Designing a minibinder for a Pseudoalteromonas DUF6795 domain-containing protein

The target is a DUF6795 domain-containing protein from Pseudoalteromonas.

Target sequence: MFGFFNKQDVTLSLPVKGRLLNNGEPQQGVKVTRELIYGDTYIDEAISDNNGYFYFDNKTIRSSKPSSMFFNSSLLQSIYIENKKDEDSILWYTTIQFTEEQALMSDILNNFECELSEEARTYDIPIKNTGQFYTVYTRCNTNLLN

Starting binder: DRDDEFLDLVDEIIDIIRELKRSGRKEEAKELLSFLKQIGGEYARKYKSERVYKVVFEKTKKL

The predicted pose of the binder on its target:
């Protein structure tokens, strides 16, 4: 028995409530892409509103991959914009090996304020009860990552 | 250096992706691109390399 018939819900991303700023000014009409890779690739897009806000829903799939002895892939999460100039603007880029432990990211993603004039940096987010960390590369909501 | 060696591997995989696209093997190219993004993210997380995060994202965005 290899668990091929044992499907379960896998959360690929919590909801995102974000805001795009450039030197404090809201950025309207910007396409934001969320790309999630968990064996397969899942892509959706949002467009920032007049106040710079953009939204992504929770993304959950039914998958037998967690039960498979032959699947050994982490969850990749990335959120980015297409920069109109010479710069790409990544907002969020990480890999997660334990999809059940995403709850610590909820406070960050629910108030996902991204200042495009700032560079993305690496932060460690502790994983509850493990002594381990997620490392994220982000330019967003850094006050919660202090 | 370790990042340079990894990024050389990234470039080799990118060349394969481009060849798959040129030969009309689009689904295989998509699968390999997803794999490249995953190993890039895993490497950058393991070694806390902001450089690799940035370079892999930039190189794969345009494929």
């Amino acid at each position: 028995m290899f668990g091929f018939f044992n499907k379960q819900d896998v959360t690929l991303s919590l909801p995102v409530k974000g805001r795009l700023l450039n030197n404090g000014e809201p950025q309207q009409g910007v396409k934001v892409t969320r790309e999630l890779i968990y064996g397969d690739t899942y892509i959706d897009e949002a467009i920032s509103d007049n106040n710079g806000y953009f939204y992504f829903d929770n993304k959950t799939i039914r998958s037998s991959k967690p039960s498979s002895m032959f699947f050994n892939s982490s969850l990749l999460q990335s959120i980015y914009i297409e920069n109109k100039k010479d710069e790409d603007s990544i907002l969020w880029y990480t890999t997660i090996q334990f999809t059940e432990e995403q709850a610590l990211m909820s406070d960050i993603l629910n108030n996902f304020e991204c200042e495009l004039s700032e560079e993305a940096r690496t932060y460690d987010i502790p994983i509850k009860n493990t002594g381990q960390f997620y490392t994220v590369y982000t330019r967003c909501n850094t006050n919660l990552l202090n | 250096d370790r990042d340079d060696e990894f990024l050389d591997l990234v470039d080799e995989i990118i060349d394969i992706i481009r060849e798959l696209k040129r030969s009309g093997r689009k689904e295989e190219a998509k699968e390999l691109l997803s794999f490249l993004k995953q190993i890039g993210g895993e490497y950058a997380r393991k070694y806390k390399s902001e450089r690799v995060y940035k370079v892999v994202f930039e190189k794969t965005k345009k494929l």

The structures and binding effects described here, however plausible, are computed predictions rather than measurements.

What does K48Y do in the loop between the binder's second and third helices?

Result: Predicted binding is weaker, and the starting design remains the current lead. The lysine forms a salt bridge with target D124, whereas the tyrosine finds no stable partner and the binder docks differently. The charge pair may help position the binder.

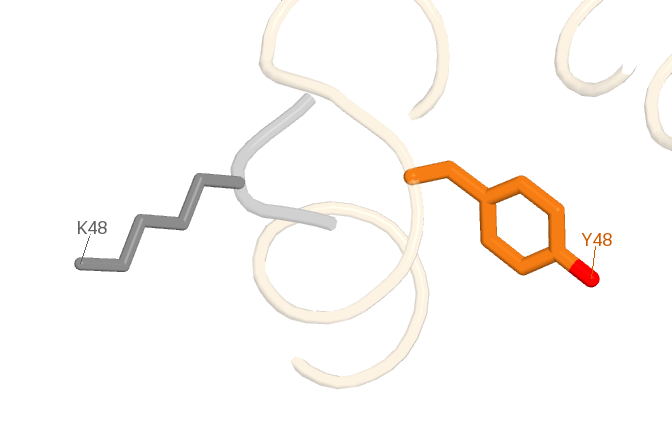
K48Y, with the old binder overlaid on the new pose; old side chains are gray, new ones orange and target residues blue, though none is near enough to appear here. Each close-up shows one of several predicted models, with close polar atoms joined by dashes; the text counts only contacts that most of the models share.

How does E42T, in the binder's second helix, fare?

Result: Predicted binding is about the same, so the edit is set aside. Threonine gives up the glutamate's hydrogen bond to target S74 and only grazes S74 and T95. Elsewhere, binder K61 trades a salt bridge with target E82 for a hydrogen bond to S89, and binder E58 approaches the like-charged target D88.

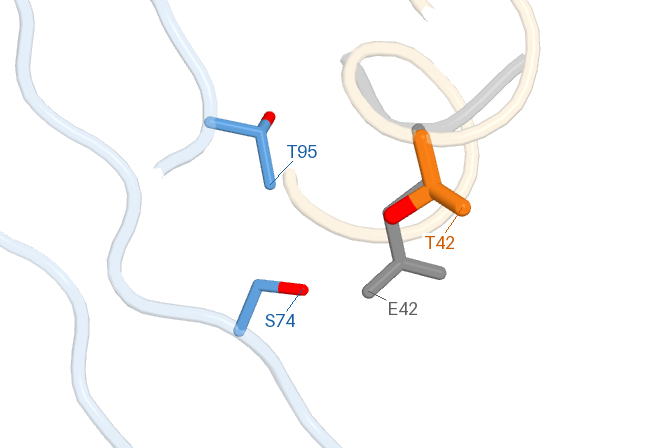
E42T beside target S74 and T95.

What if Y53F removes a hydroxyl from the third helix?

Result: The design is more likely to bind, by the model, and becomes the current lead. The ring still rests against target Y93 and Y137 and now also meets T122. A less polar ring plausibly suits this aromatic patch.

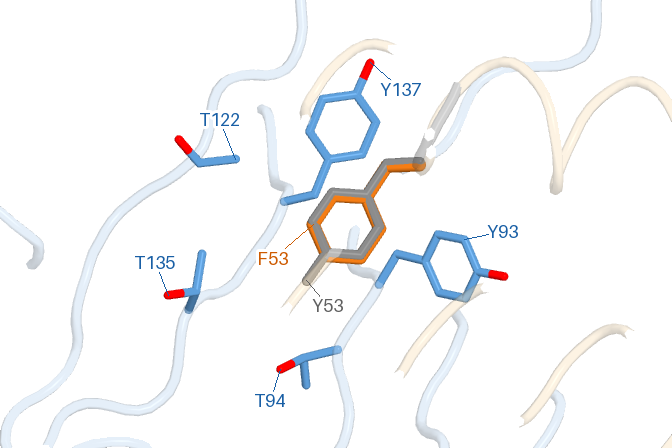
Y53F among target Y93, T122 and Y137.

And E50P, early in the same helix?

Result: Predicted binding weakens. Proline stays against target T122 and Y137 but loses the glutamate's contact with R121 and its hydrogen bonds to T122, including one to the backbone. Those losses seem to outweigh a new contact between binder R45 and target Q97.

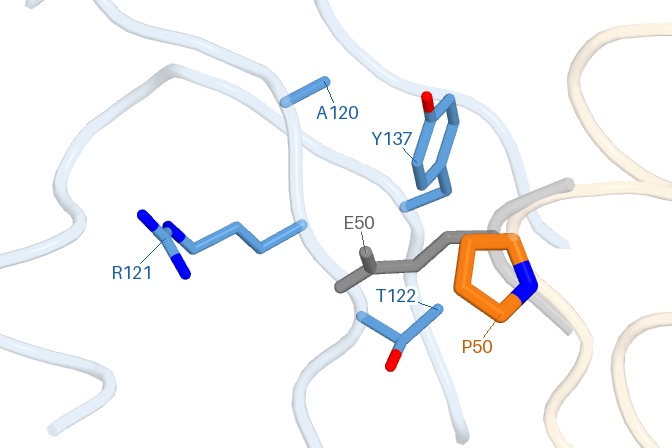
E50P near target R121, T122 and Y137.

What comes of E42I, a hydrophobic edit in the second helix?

Result: By the model, binding is less likely. Isoleucine touches target S74 without the glutamate's hydrogen bond, and both this position and binder R45 lose packing against target T95. Since threonine is tolerated, the trouble may be a wholly nonpolar group among polar neighbors.

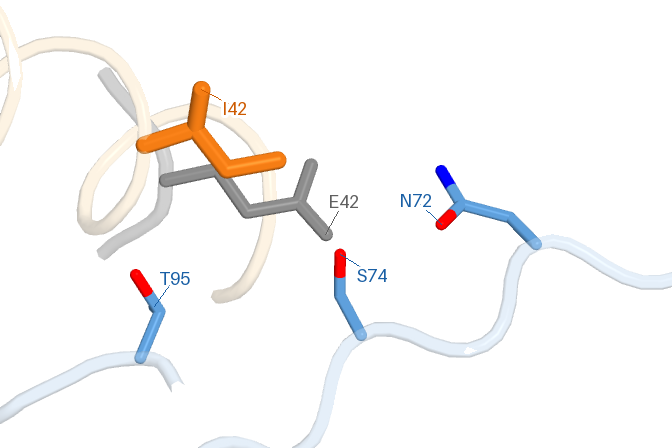
E42I beside target N72, S74 and T95.

What happens when F57M swaps a ring for a flexible chain in the third helix?

Result: Predicted binding is far weaker. Phenylalanine lies against target Y80, D88 and I90, while methionine merely brushes S78 and Y80. The broad ring appears to fill this site much better.

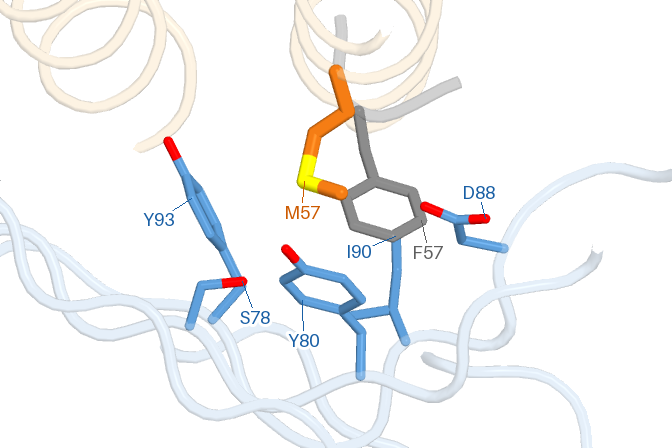
F57M with target S78, Y80, D88 and I90.

How about F57L, with a branched side chain?

Result: This design is much less likely to bind than the current lead, by the model. No reliable docking arrangement emerges, so what becomes of the ring's contacts with target Y80, D88 and I90 is uncertain.

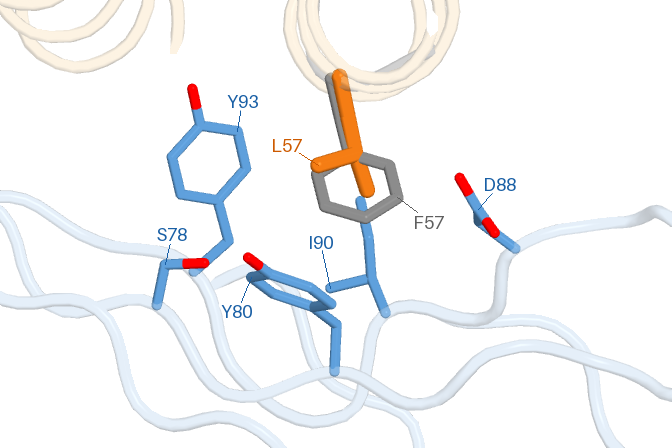
F57L overlaid on the earlier design's pose, near target Y80, D88 and I90.

What does shortening a second-helix side chain with R45S do?

Result: Predicted binding is stronger, and the edit joins Y53F in the current lead. Arginine hydrogen-bonds to target T95 and leans on T95 and T135, which serine only skims. Binder K54, meanwhile, gains contact with target Y137. Removing bulk may let the helices settle, though the local contacts alone do not explain the gain.

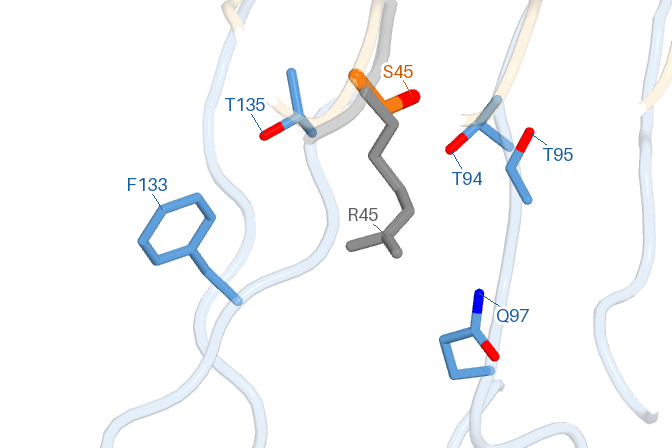
R45S near target T95, Q97 and T135.

With S45 in the binder, how does F57M fare?

Result: Binding is predicted to be weaker. Methionine keeps target I90 and reaches Y93 but loses the ring's contact with Y80. A new contact between binder Q38 and target I37 apparently does not compensate.

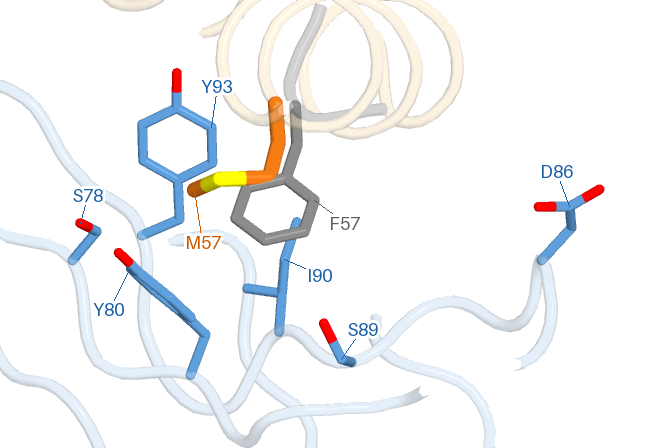
F57M among target Y80, I90 and Y93.

What follows from E58D, a shorter acid in the third helix?

Result: Predicted binding hardly moves, and the current lead stands. Both acids touch target D86, and each sits near a negative charge on the target, E87 for glutamate and D86 for aspartate. Any repulsion is probably just relocated.

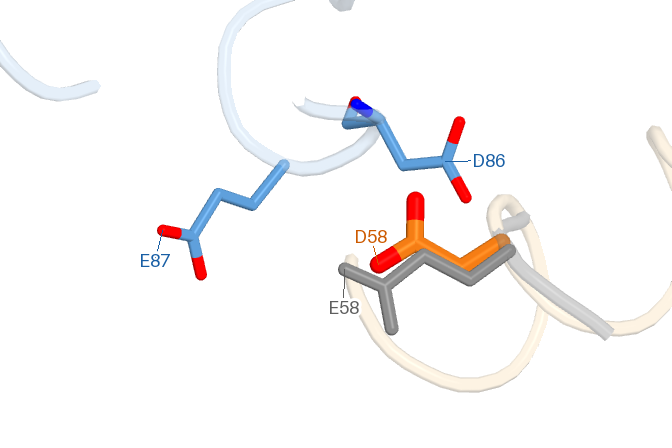
E58D beside target D86 and E87.

And K54Y, one helical turn earlier?

Result: The design is about as likely to bind, by the model, and is not kept. Tyrosine exchanges the lysine's contacts with target E87 and Y137 for contact with D88, seemingly an even trade.

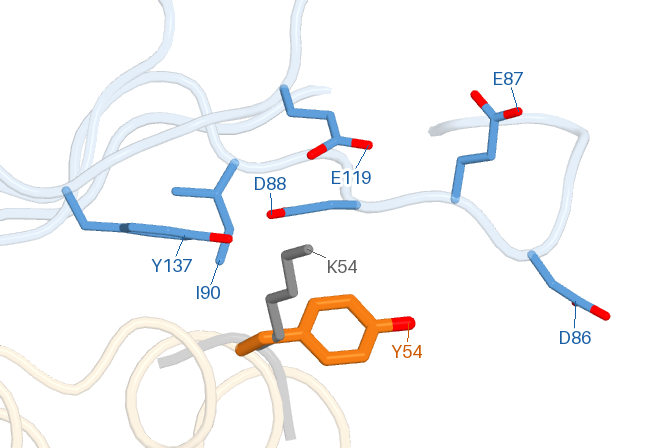
K54Y near target E87, D88 and Y137.

What if K48F/K54V makes both a loop lysine and a third-helix lysine hydrophobic?

Result: Predicted binding falls sharply. Binder F48 meets target T135, but the salt bridge to D124 is gone. Binder V54 preserves the contacts with target E87 and Y137, and binder Q38 picks up target I37. The lost bridge is a reasonable suspect, although both edits remove positive charge near target acids and their effects cannot be separated.

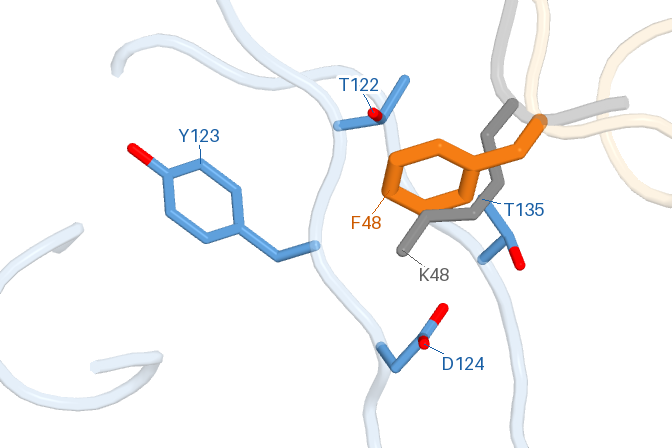
K48F with target T122, D124 and T135.

How does E42T behave in the current lead?

Result: Predicted binding is essentially unchanged, and glutamate stays. Its hydrogen bonds to target N72 and S74 and its packing against T95 give way to glancing contacts with T95 and Q97. Those hydrogen bonds therefore look dispensable.

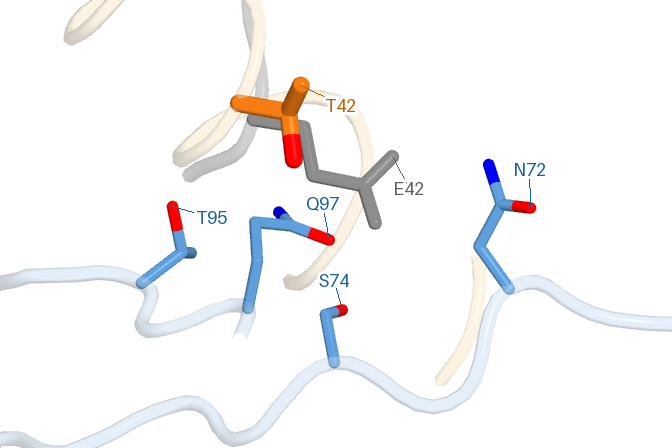
E42T among target N72, S74, T95 and Q97.

What happens when G41V adds a side chain to the second helix?

Result: Predicted binding strengthens, and the edit is carried forward. Glycine scarcely reaches target Y93 and T95, whereas valine nestles against L76, Y93, T94 and T95. It likely fills a gap and buries nonpolar surface.

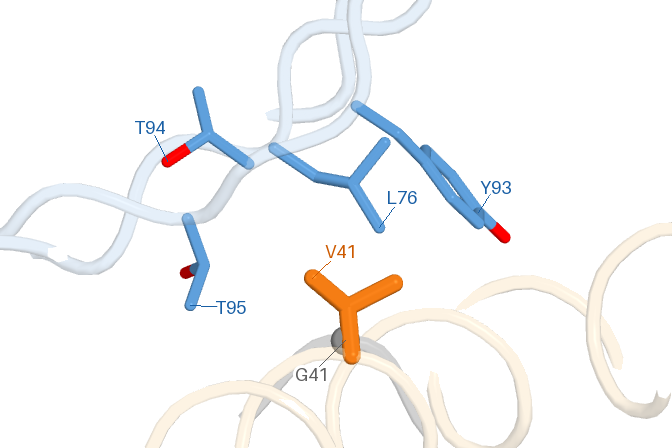
G41V against target L76, Y93, T94 and T95.

What about K48I in the loop?

Result: The model makes this design less likely to bind. Isoleucine contacts target T122 but cannot form the salt bridge to D124, while binder E58 gains contact with target E87. Every replacement tried for binder K48 loses that bridge, suggesting that the charge matters more than added packing.

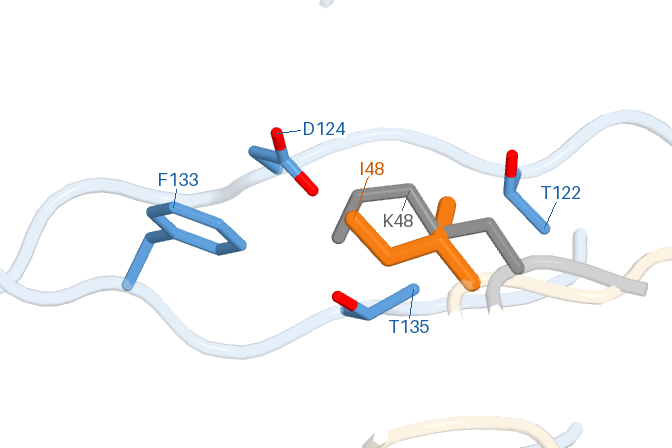
K48I near target T122 and D124.

How does V41A/F57M, spanning the second and third helices, turn out?

Result: Predicted binding is much weaker. Alanine retains target L76, Y93 and T95 but loses T94, while methionine meets the same target Y80, I90 and Y93 as phenylalanine. So small a change in contacts does not explain so large a drop. A looser fit is possible, but neither edit can take the blame alone.

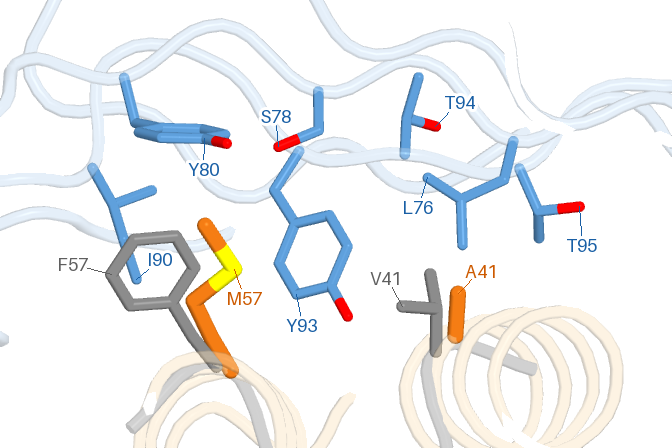
V41A/F57M with target L76, Y80, I90, Y93, T94 and T95.

And F57L, now that the binder carries V41?

Result: Binding is far less likely, by the model. Leucine reaches target I90 and Y93 but lacks the ring's contact with Y80. Together with the methionine designs, this suggests that the site needs aromatic size and shape as well as hydrophobicity.

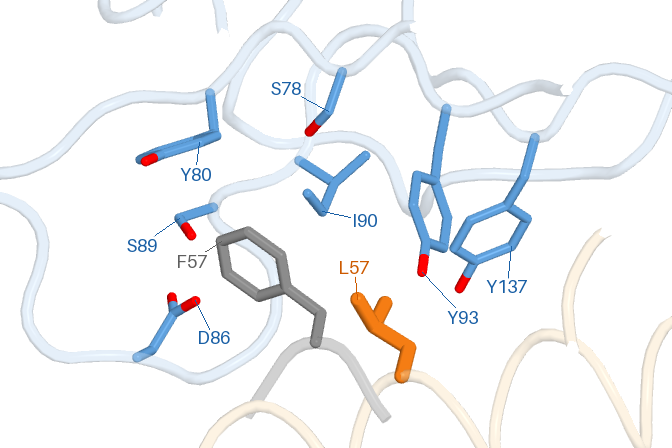
F57L among target Y80, I90 and Y93.

What does Q38L/E58R do, with a nonpolar edit in the second helix and a charge reversal in the third?

Result: Predicted binding is stronger, and both edits enter the current lead. Where glutamine makes only light contact, leucine sits against target I37, S74 and L76. Arginine turns a like-charge encounter with target E87 into a salt bridge. Both changes make chemical sense, but neither is tested alone.

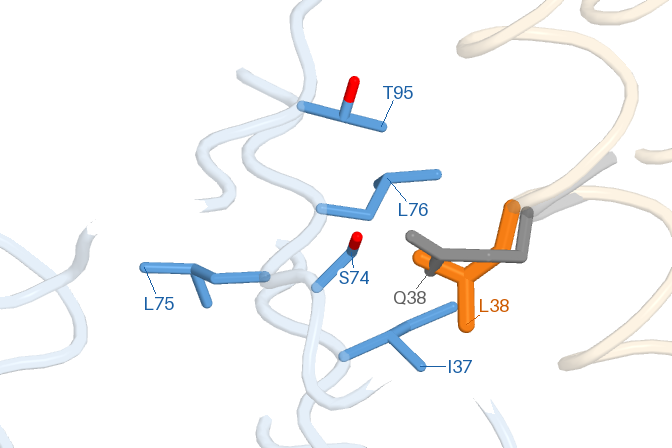
Q38L beside target I37, S74 and L76.

What comes of K61R, near the end of the third helix?

Result: Predicted binding stays level, so lysine is retained. It only brushes target Y80, I81, E82 and S89, while arginine rests on Y80 and forms a salt bridge with target E35. Binder R58, however, loses its bridge to target E87, so gain and loss may cancel.

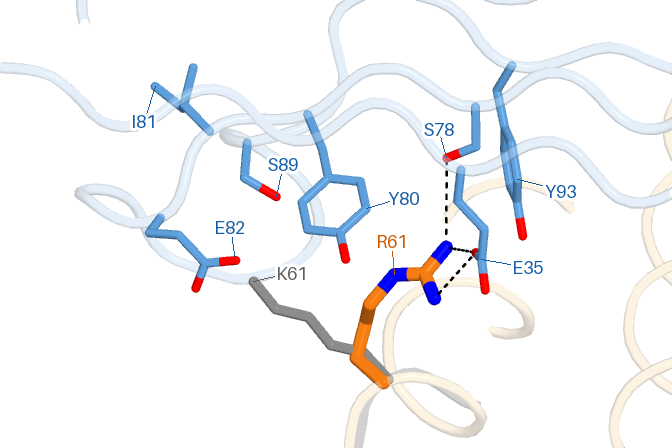
K61R near target E35, Y80 and E82.

The best design overall carries Q38L/G41V/R45S/Y53F/E58R. Its predicted binding is far stronger than that of the starting design, and its interface is modelled with confidence.

Final binder: DRDDEFLDLVDEIIDIIRELKRSGRKEEAKELLSFLKLIGVEYASKYKSERVFKVVFRKTKKL

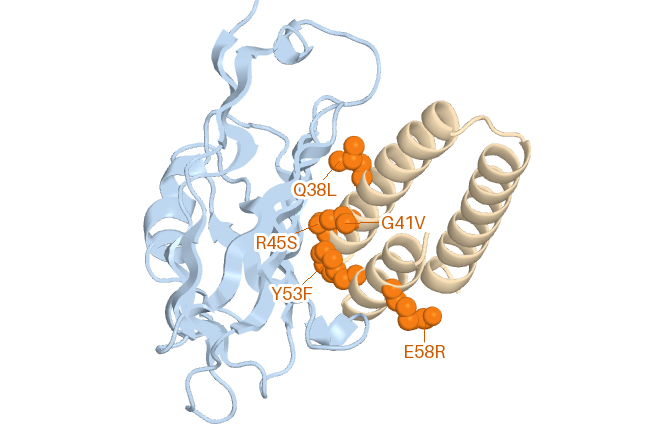
The final complex, with the target pale blue, the binder pale orange and side chains that differ from the start as orange spheres.

What, then, does this target want from a binder? The predictions favor a closely fitted nonpolar core across two helices. Binder F57 supplies an aromatic ring for target Y80, I90 and Y93, and binder F53 a ring without a hydroxyl for target Y93, T122 and Y137. Binder V41 fills the space by target L76 and T95, while binder L38, favored as part of a pair of edits, covers target I37 and L76. At binder position 45, small serine is preferred to arginine.

Around that core, the predictions favor positive charges facing the target's acids: binder K48 at target D124 and, less certainly, binder R58 at target E87. They also favor keeping binder E50, which hydrogen-bonds to target T122, and a polar residue at binder position 42. The binder edits to avoid, by the model, are methionine or leucine at 57, hydrophobic or aromatic replacements at 48, proline at 50 and isoleucine at 42.